The binder covered a surface of the archaeal chemotaxis protein CheY where a helix bearing exposed leucine and isoleucine side chains lay beside a group of loops. Valine and proline in those loops extended the nonpolar area, and charged and polar residues lined its rim.

Target sequence: MHPKIMVVDDEPDTIDLVKIILESENIEVIGASSGFECLELMDVEKPDLILLDIMMPDMNGWETFHKIKEKDPGLPVAMLTVKSQEFDKMLGLHVLKADDYITKPFSRKELIKRTKELLGTKIPNS

Starting design, a minibinder of 71 residues: MSKKEEVLKLMDKFDDLYERYLEEKKKAGYSTKFDIPKPSYRNIVYYFPKDEELGKELAETLEKILKVLRQ

Computed backbone of the complex, before any changes:
């Protein structure tokens, strides 16, 4: 059984890079180019983990994150973003309680490590 | 060499370079945080210091990864 991850990012390069890296580790990757697409695909694809960029133009990442958690509170969600002052401010306000934060640029090794750690925190009998 | 294989090999090179970059930033007391207004891979490549050999290699390697991805 291969874990399935959804990567949500409006930048095609990011989606393609994540796919290439994680599929080399037998992890299936589904791309969504917007928060709206993510929410539509969640019911169909039923991912084990979501990697979410908070800087998307169609629906901001905060709104997308909250809607993901409304649909599936137990689904791990990690942010895939550049660490910035705005992001640090949101963390300080406890507005976003993501399961992990992966920063851009990510190394191949770091992406694999963080992803496997997050997948390992999920109870596999779902 | 396939697109996938080429990207993975370039990422292995990037991993080595980026690890050294982060260590050198840490040794020098600099933050590893990018404080940029449009966080994307296209924008990040321009923040590596190309007047230093390591920064130049990082930028060149990442640019090549992006070029191969877009084929």
């Amino acid at each position: 059984m291969h874990p399935k991850i959804m990567v949500v990012d409006d930048e095609p390069d990011t989606i393609d890079l994540v796919k290439i890296i994680l599929e080399s580790e037998n992890i299936e990757v589904i791309g969504a180019s917007s928060g709206f697409e993510c929410l539509e695909l969640m019911d169909v694809e039923k991912p084990d983990l979501i990697l979410l960029d908070i800087m998307m133009p169609d629906m901001n990442g905060w709104e997308t994150f909250h809607k993901i958690k409304e649909k599936d509170p137990g689904l791990p969600v990690a942010m895939l973003t550049v660490k910035s002052q705005e992001f640090d401010k949101m963390l300080g306000l406890h507005v976003l309680k993501a399961d992990d934060y992966i920063t851009k640029p990510f190394s191949r090794k770091e992406l694999i490590k963080r992803t496997k750690e997050l997948l390992g925190t999920k109870i596999p009998n779902s | 060499m396939s697109k996938k294989e080429e990207v993975l090999k370039l990422m292995d090179k990037f991993d080595d370079l980026y690890e050294r970059y982060l260590e050198e930033k840490k040794k020098a007391g600099y933050s590893t945080k990018f404080d940029i207004p449009k966080p994307s891979y296209r924008n990040i490549v321009y923040y590596f210091p190309k007047d230093e050999e390591l920064g130049k290699e990082l930028a060149e390697t990442l640019e090549k990864i992006l070029k191969v991805l877009r084929q």

All structures and binding outcomes described here were computed predictions, and none was measured experimentally.

In the starting model, the binder's first helix lay across the target's Leu17, Ile20 and Ile21 and reached its Pro105 and Arg108. The following loop ran past target Val82 and Lys83, the second helix met target Glu11 and Lys104, and the third rested near target Asp13. Each trial mutated the current lead, the best design up to that point.

## Trial 1: K4R

K4R replaced a lysine in the binder's first helix that touched target Ile20 and formed a salt bridge with target Glu23. Predicted binding was essentially unchanged, and the starting design remained the current lead. Arginine kept the salt bridge but not the Ile20 contact, while binder Lys38 paired with target Asp10. Either positive side chain appeared to serve.

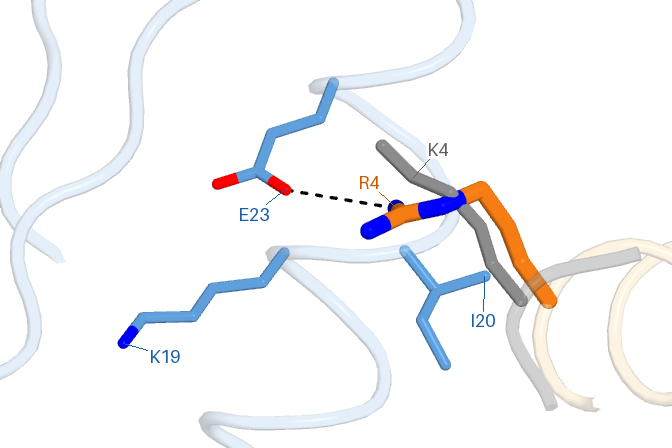
K4R beside target Lys19, Ile20 and Glu23, with the old side chain in gray, the new one in orange and target residues in blue. Dashes in these pictures mark polar contacts in a single prediction; the text goes by what most predictions agree on, which may be fewer bonds.

## Trial 2: K4M, L8Y and S40H

K4M removed the charge facing target Glu23. L8Y enlarged a first-helix leucine lying against target Ile20, Ile21, Ser24 and Arg108, and S40H replaced a loop serine that grazed target Glu11. Computed binding went down sharply, and the mutations were discarded. The binder could not be placed reliably, so its new contacts were unknown. Tyrosine may have crowded a site suited to leucine, although the three effects could not be separated.

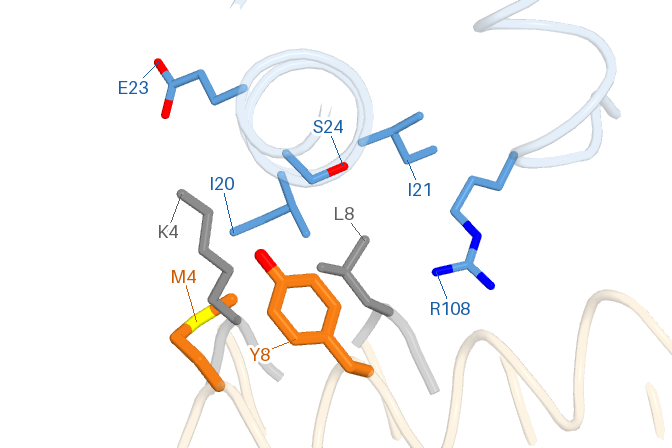
L8Y and K4M with target Ile20, Ile21, Glu23, Ser24 and Arg108.

## Trial 3: L8I, D12W and L69Q

L8I reshaped the same leucine, and D12W removed the first helix's salt bridge to target Arg108. L69Q put an amide where a third-helix leucine had met target Asp13, Asp16 and Leu17. The variant scored far below the current lead and was dropped. No dependable arrangement of the complex emerged. The loss of a charge pair or of nonpolar packing could have been responsible.

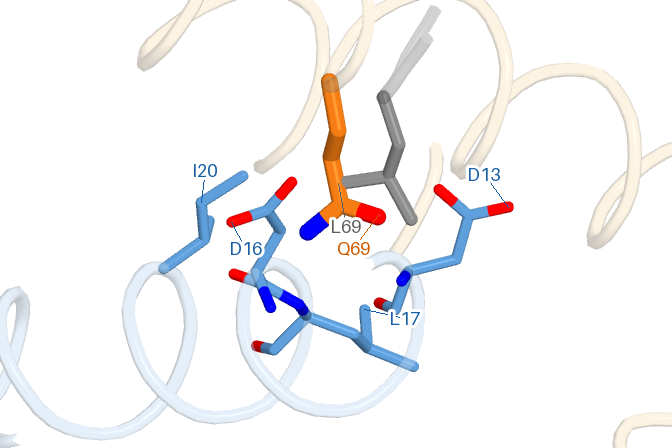
L69Q among target Asp13, Asp16, Leu17 and Ile20.

## Trial 4: K33Y

K33Y altered a binder loop lysine that rested on target Lys83 and formed a salt bridge with target Asp88. Predicted binding improved, making this variant the current lead. Tyr33 lay along target Lys83, Ser84, Gln85 and Asp88, hydrogen bonding to the last. Nearby, binder Asp35 gained hydrogen bonds to target Gln85, although binder Met11 lost touch with target Ile21. The ring probably offered broader packing while its hydroxyl preserved a polar partner for the aspartate.

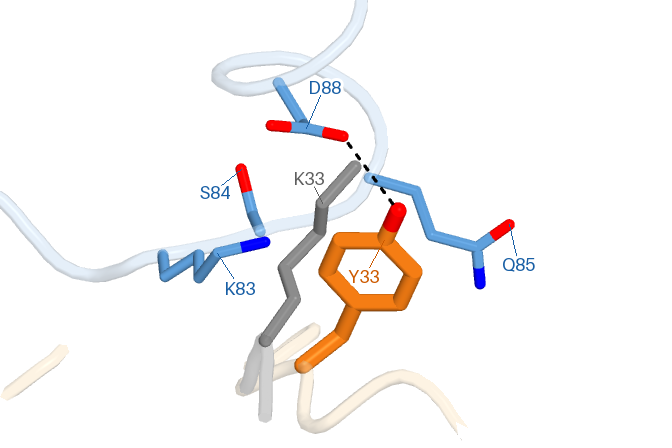
K33Y beside target Lys83, Ser84, Gln85 and Asp88.

## Trial 5: D12T, D15H and F34W

D12T removed the salt bridge to target Arg108, and D15H replaced a first-helix aspartate hydrogen bonded to the backbone of target Arg108 and Lys109. F34W enlarged a loop phenylalanine seated on target Val82 and Pro105. The result was a large predicted loss, and nothing was kept. With the binder's position uncertain, the cause remained open. Removing both acids near a basic stretch, or crowding the phenylalanine's site, might have contributed.

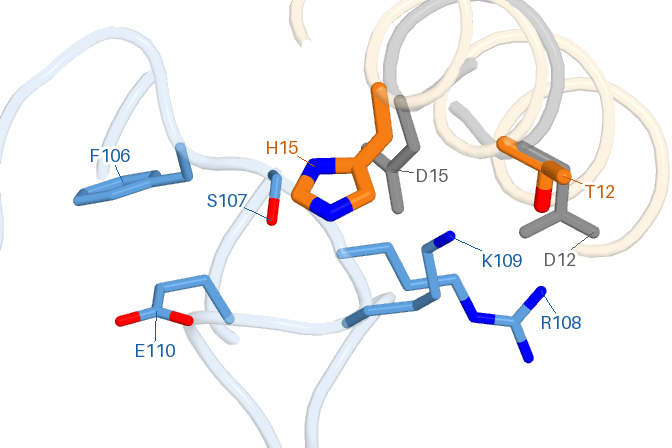
D15H and D12T, overlaid on the earlier design's pose, near target Ser107, Arg108 and Lys109.

## Trial 6: N43E

N43E introduced a negative charge at a second-helix position with no persistent target contact. The variant scored about level with the current lead and was not adopted. Glutamate also stayed clear of the target, which probably explained the tolerance.

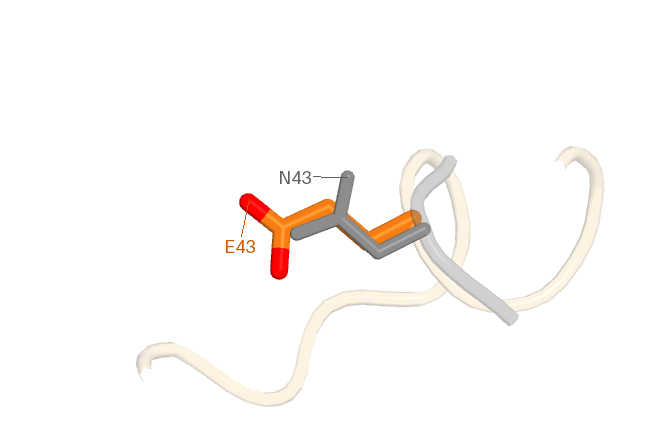
N43E, with no target residue near enough to be drawn.

## Trial 7: D15N

D15N neutralized the binder aspartate that touched target Ser107 and Arg108 and bonded to the nearby backbone. Computed binding hardly moved, and the current lead kept its aspartate. Asparagine retained only the Ser107 contact, and other interactions disappeared, including the salt bridge from binder Lys4 to target Glu23. The contacts did not explain why this cost so little, but the charge at position 15 seemed dispensable on its own.

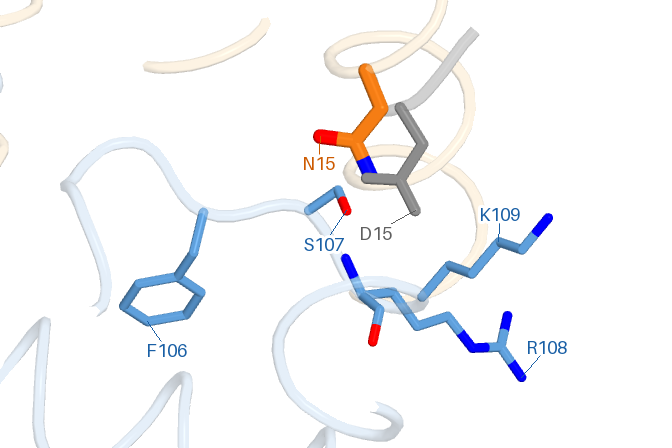
D15N with target Phe106, Ser107, Arg108 and Lys109.

## Trial 8: V7W

V7W substituted tryptophan for a small first-helix valine touching target Ile20. Predicted binding was greatly reduced, so valine stayed. The modelled complex was too uncertain to assign contacts. Most likely the indole was too bulky for the space between the binder and target helices, however well its nonpolar character matched the surface.

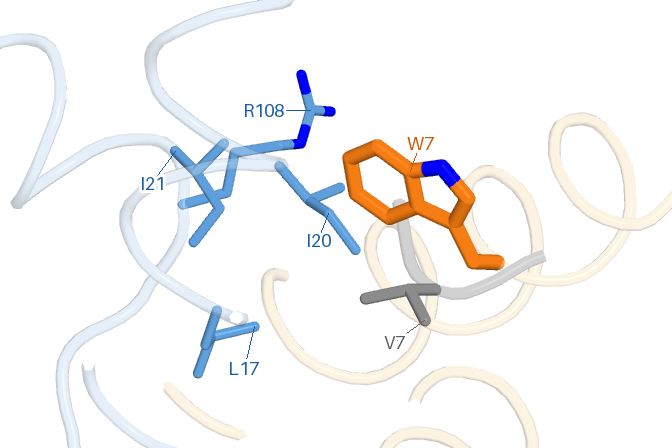
V7W with target Leu17, Ile20, Ile21 and Arg108.

## Trial 9: Y33W

Y33W enlarged the binder ring lying along target Lys83, Ser84, Gln85 and Asp88. There was no clear predicted gain or loss, and tyrosine was retained. Tryptophan covered the same residues and also hydrogen bonded to Asp88, while binder Asp35 lost part of its contact with target Gln85. The site appeared to accept either aromatic side chain, each carrying a hydrogen bond donor.

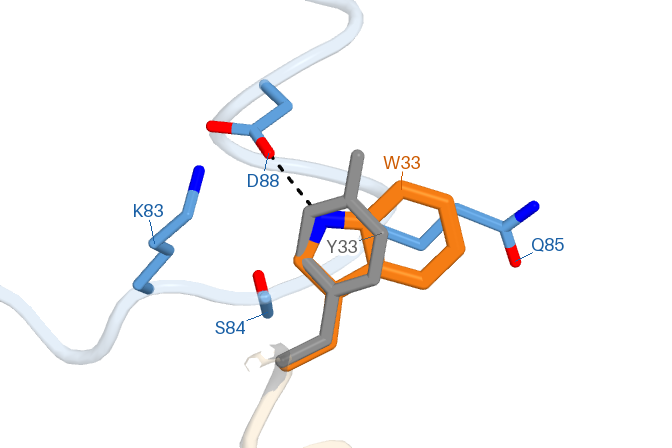
Y33W alongside target Lys83, Ser84, Gln85 and Asp88.

## Trial 10: F48W

F48W changed a binder loop phenylalanine that only brushed target Pro105. Computed binding stayed about the same, and the mutation was set aside. Tryptophan settled against the proline and binder Met11 regained target Ile21, but binder Asp35 lost its hold on target Gln85. These changes may have offset one another.

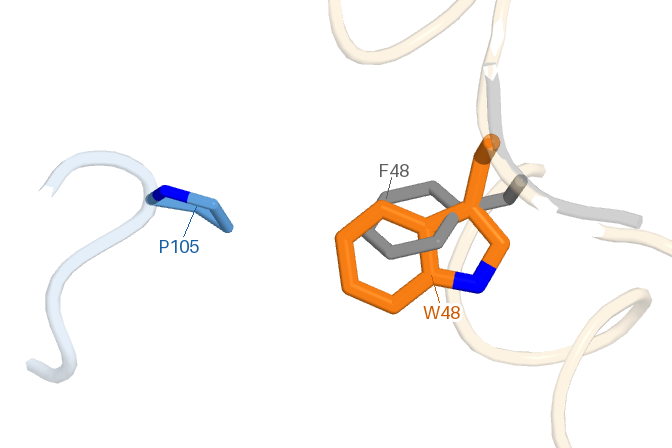
F48W near target Pro105.

## Trial 11: E19Y, F34W and D35L

E19Y replaced a first-helix glutamate in marginal contact with target Lys109, and F34W enlarged the ring on target Val82 and Pro105. D35L removed a loop aspartate that touched target Ser84 and hydrogen bonded to Gln85. This combination scored below the current lead and was rejected. Binder Tyr19 found no lasting partner, Trp34 merely skimmed target Val82, Lys83 and Ser84, and Leu35 touched target Gln85 without hydrogen bonding. A poorer fit between the loops was a plausible cause, though no single mutation could be blamed.

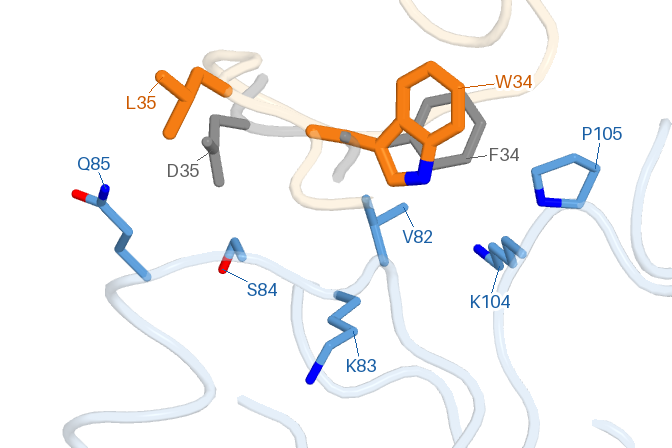
F34W and D35L with target Val82, Lys83, Ser84, Gln85 and Pro105.

## Trial 12: K4R, Y41L and Y46K

K4R, opposite target Ile20 and Glu23, came with two second-helix mutations. Y41L replaced a tyrosine that touched target Glu11, Leu17, Lys104, Pro105 and Phe106 and hydrogen bonded to the Phe106 backbone. Y46K changed a residue without regular target contact. Computed binding went up, and all three mutations passed into the current lead.

Binder Leu41 kept a backbone hydrogen bond to target Glu11 and packed against target Thr14. Binder Arg4 paired with target Glu23, Lys46 remained unengaged, and Met11 recovered target Ile21. The smaller leucine may have let the binder seat better, and K4R alone had earlier made little difference. However, neither Y41L nor Y46K was tested separately, and the contacts offered no clear explanation.

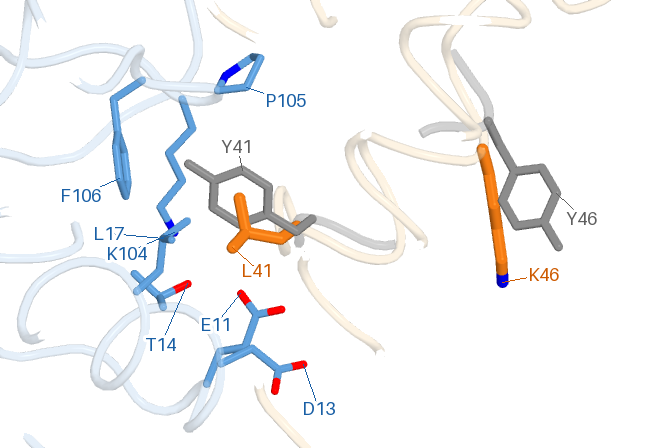
Y41L and Y46K with target Glu11, Thr14, Leu17, Lys104, Pro105 and Phe106.

## Trial 13: Y18L

Y18L exchanged a first-helix tyrosine resting on target Pro105 for leucine. Predicted binding was effectively unchanged, leaving the current lead in place. Leucine touched the same proline, suggesting that this contact needed nonpolar surface more than a ring or hydroxyl.

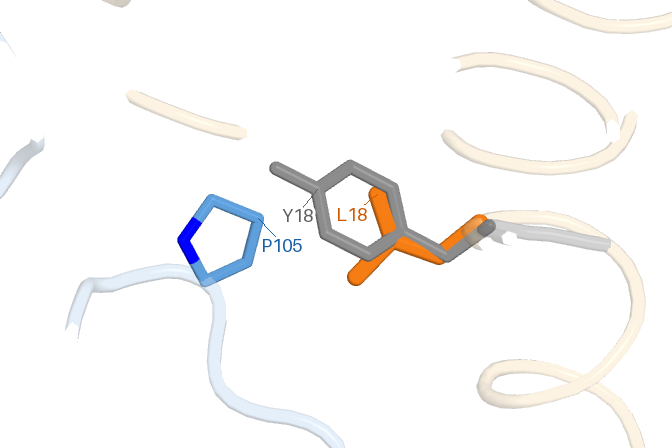
Y18L beside target Pro105.

## Trial 14: S40Q

S40Q lengthened a binder loop serine that by now lay against target Glu11. The variant was predicted to bind more tightly and became the current lead. Gln40 preserved that contact and added a hydrogen bond to target Asp10. Its greater reach probably brought an amide donor to an acidic residue beyond the range of serine.

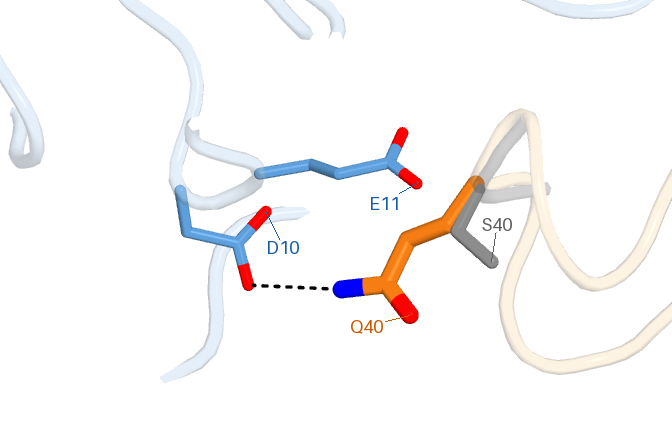
S40Q with target Asp10 and Glu11.

## Trial 15: Y18L, Y21Q and Q40S

Y18L again replaced the tyrosine on target Pro105, and Y21Q changed a first-helix residue with no stable target contact. Q40S removed the glutamine bonded to target Asp10. A predicted loss followed, and the current lead stood. Binder Ser40 touched target Glu11 but lacked the Asp10 bond, Leu18 shifted to target Ser107, and Gln21 stayed off the interface. Reversing the preceding gain was a likely contributor, though the other mutations could also have mattered.

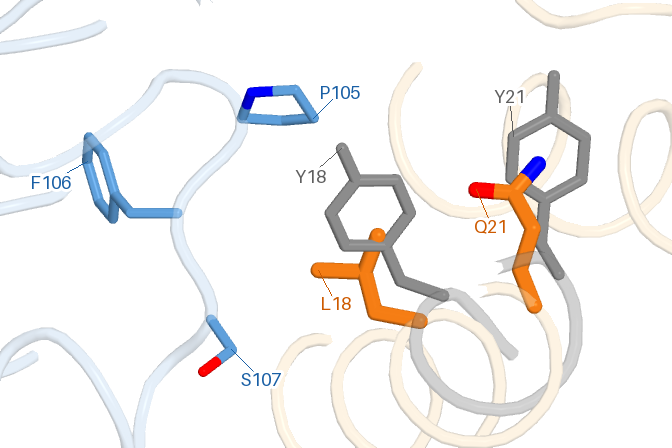
Y18L and Y21Q with target Pro105, Phe106 and Ser107.

## Trial 16: K56R

K56R conserved the charge of a third-helix lysine that had no sustained contact with the target. The variant scored much like the current lead and was not carried forward. Arginine likewise found no target partner, consistent with a position outside the interface.

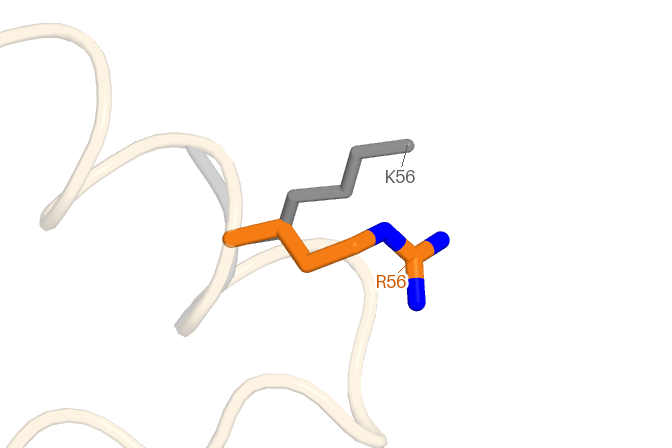
K56R, with no target residue close enough to show.

## The final design and its target

The best design came from trial 14 and carried K4R, K33Y, S40Q, Y41L and Y46K. It scored far above the starting design in predicted binding, and its interface was modelled with confidence.

Final sequence: MSKREEVLKLMDKFDDLYERYLEEKKKAGYSTYFDIPKPQLRNIVKYFPKDEELGKELAETLEKILKVLRQ

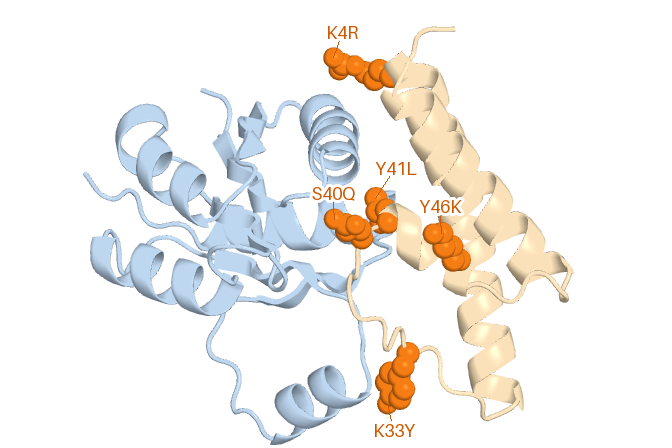
The whole final complex, with the target in pale blue, the binder in pale orange and side chains that differ from the start as orange spheres.

The predictions favored compact nonpolar side chains over the target's Leu17, Ile20 and Ile21, supplied by binder Val7, Leu8, Met11 and Leu69. The patch around target Val82 and Pro105 was covered by binder Phe14, Phe34, Pro39, Leu41 and Ile44, with tyrosine or leucine at position 18. Leu41 was favored only as part of a combination.

At the rim, the clearest predicted gains came from an aromatic hydrogen bond donor at binder position 33, facing target Asp88, and glutamine at position 40, reaching target Asp10. Binder Asp12 and Asp35 supplied polar partners for target Arg108 and Gln85, respectively, although neither was mutated alone. Binder position 4 accepted lysine or arginine, and position 15 aspartate or asparagine.

Single mutations away from the interface offered little. The predictions argued most directly against tryptophan's bulk at binder position 7, and more tentatively against combinations that replaced Leu8, removed Asp12 or enlarged Phe34. Overall, they favored a closely fitted nonpolar center, bordered by side chains able to reach and hydrogen bond with the target's acidic rim.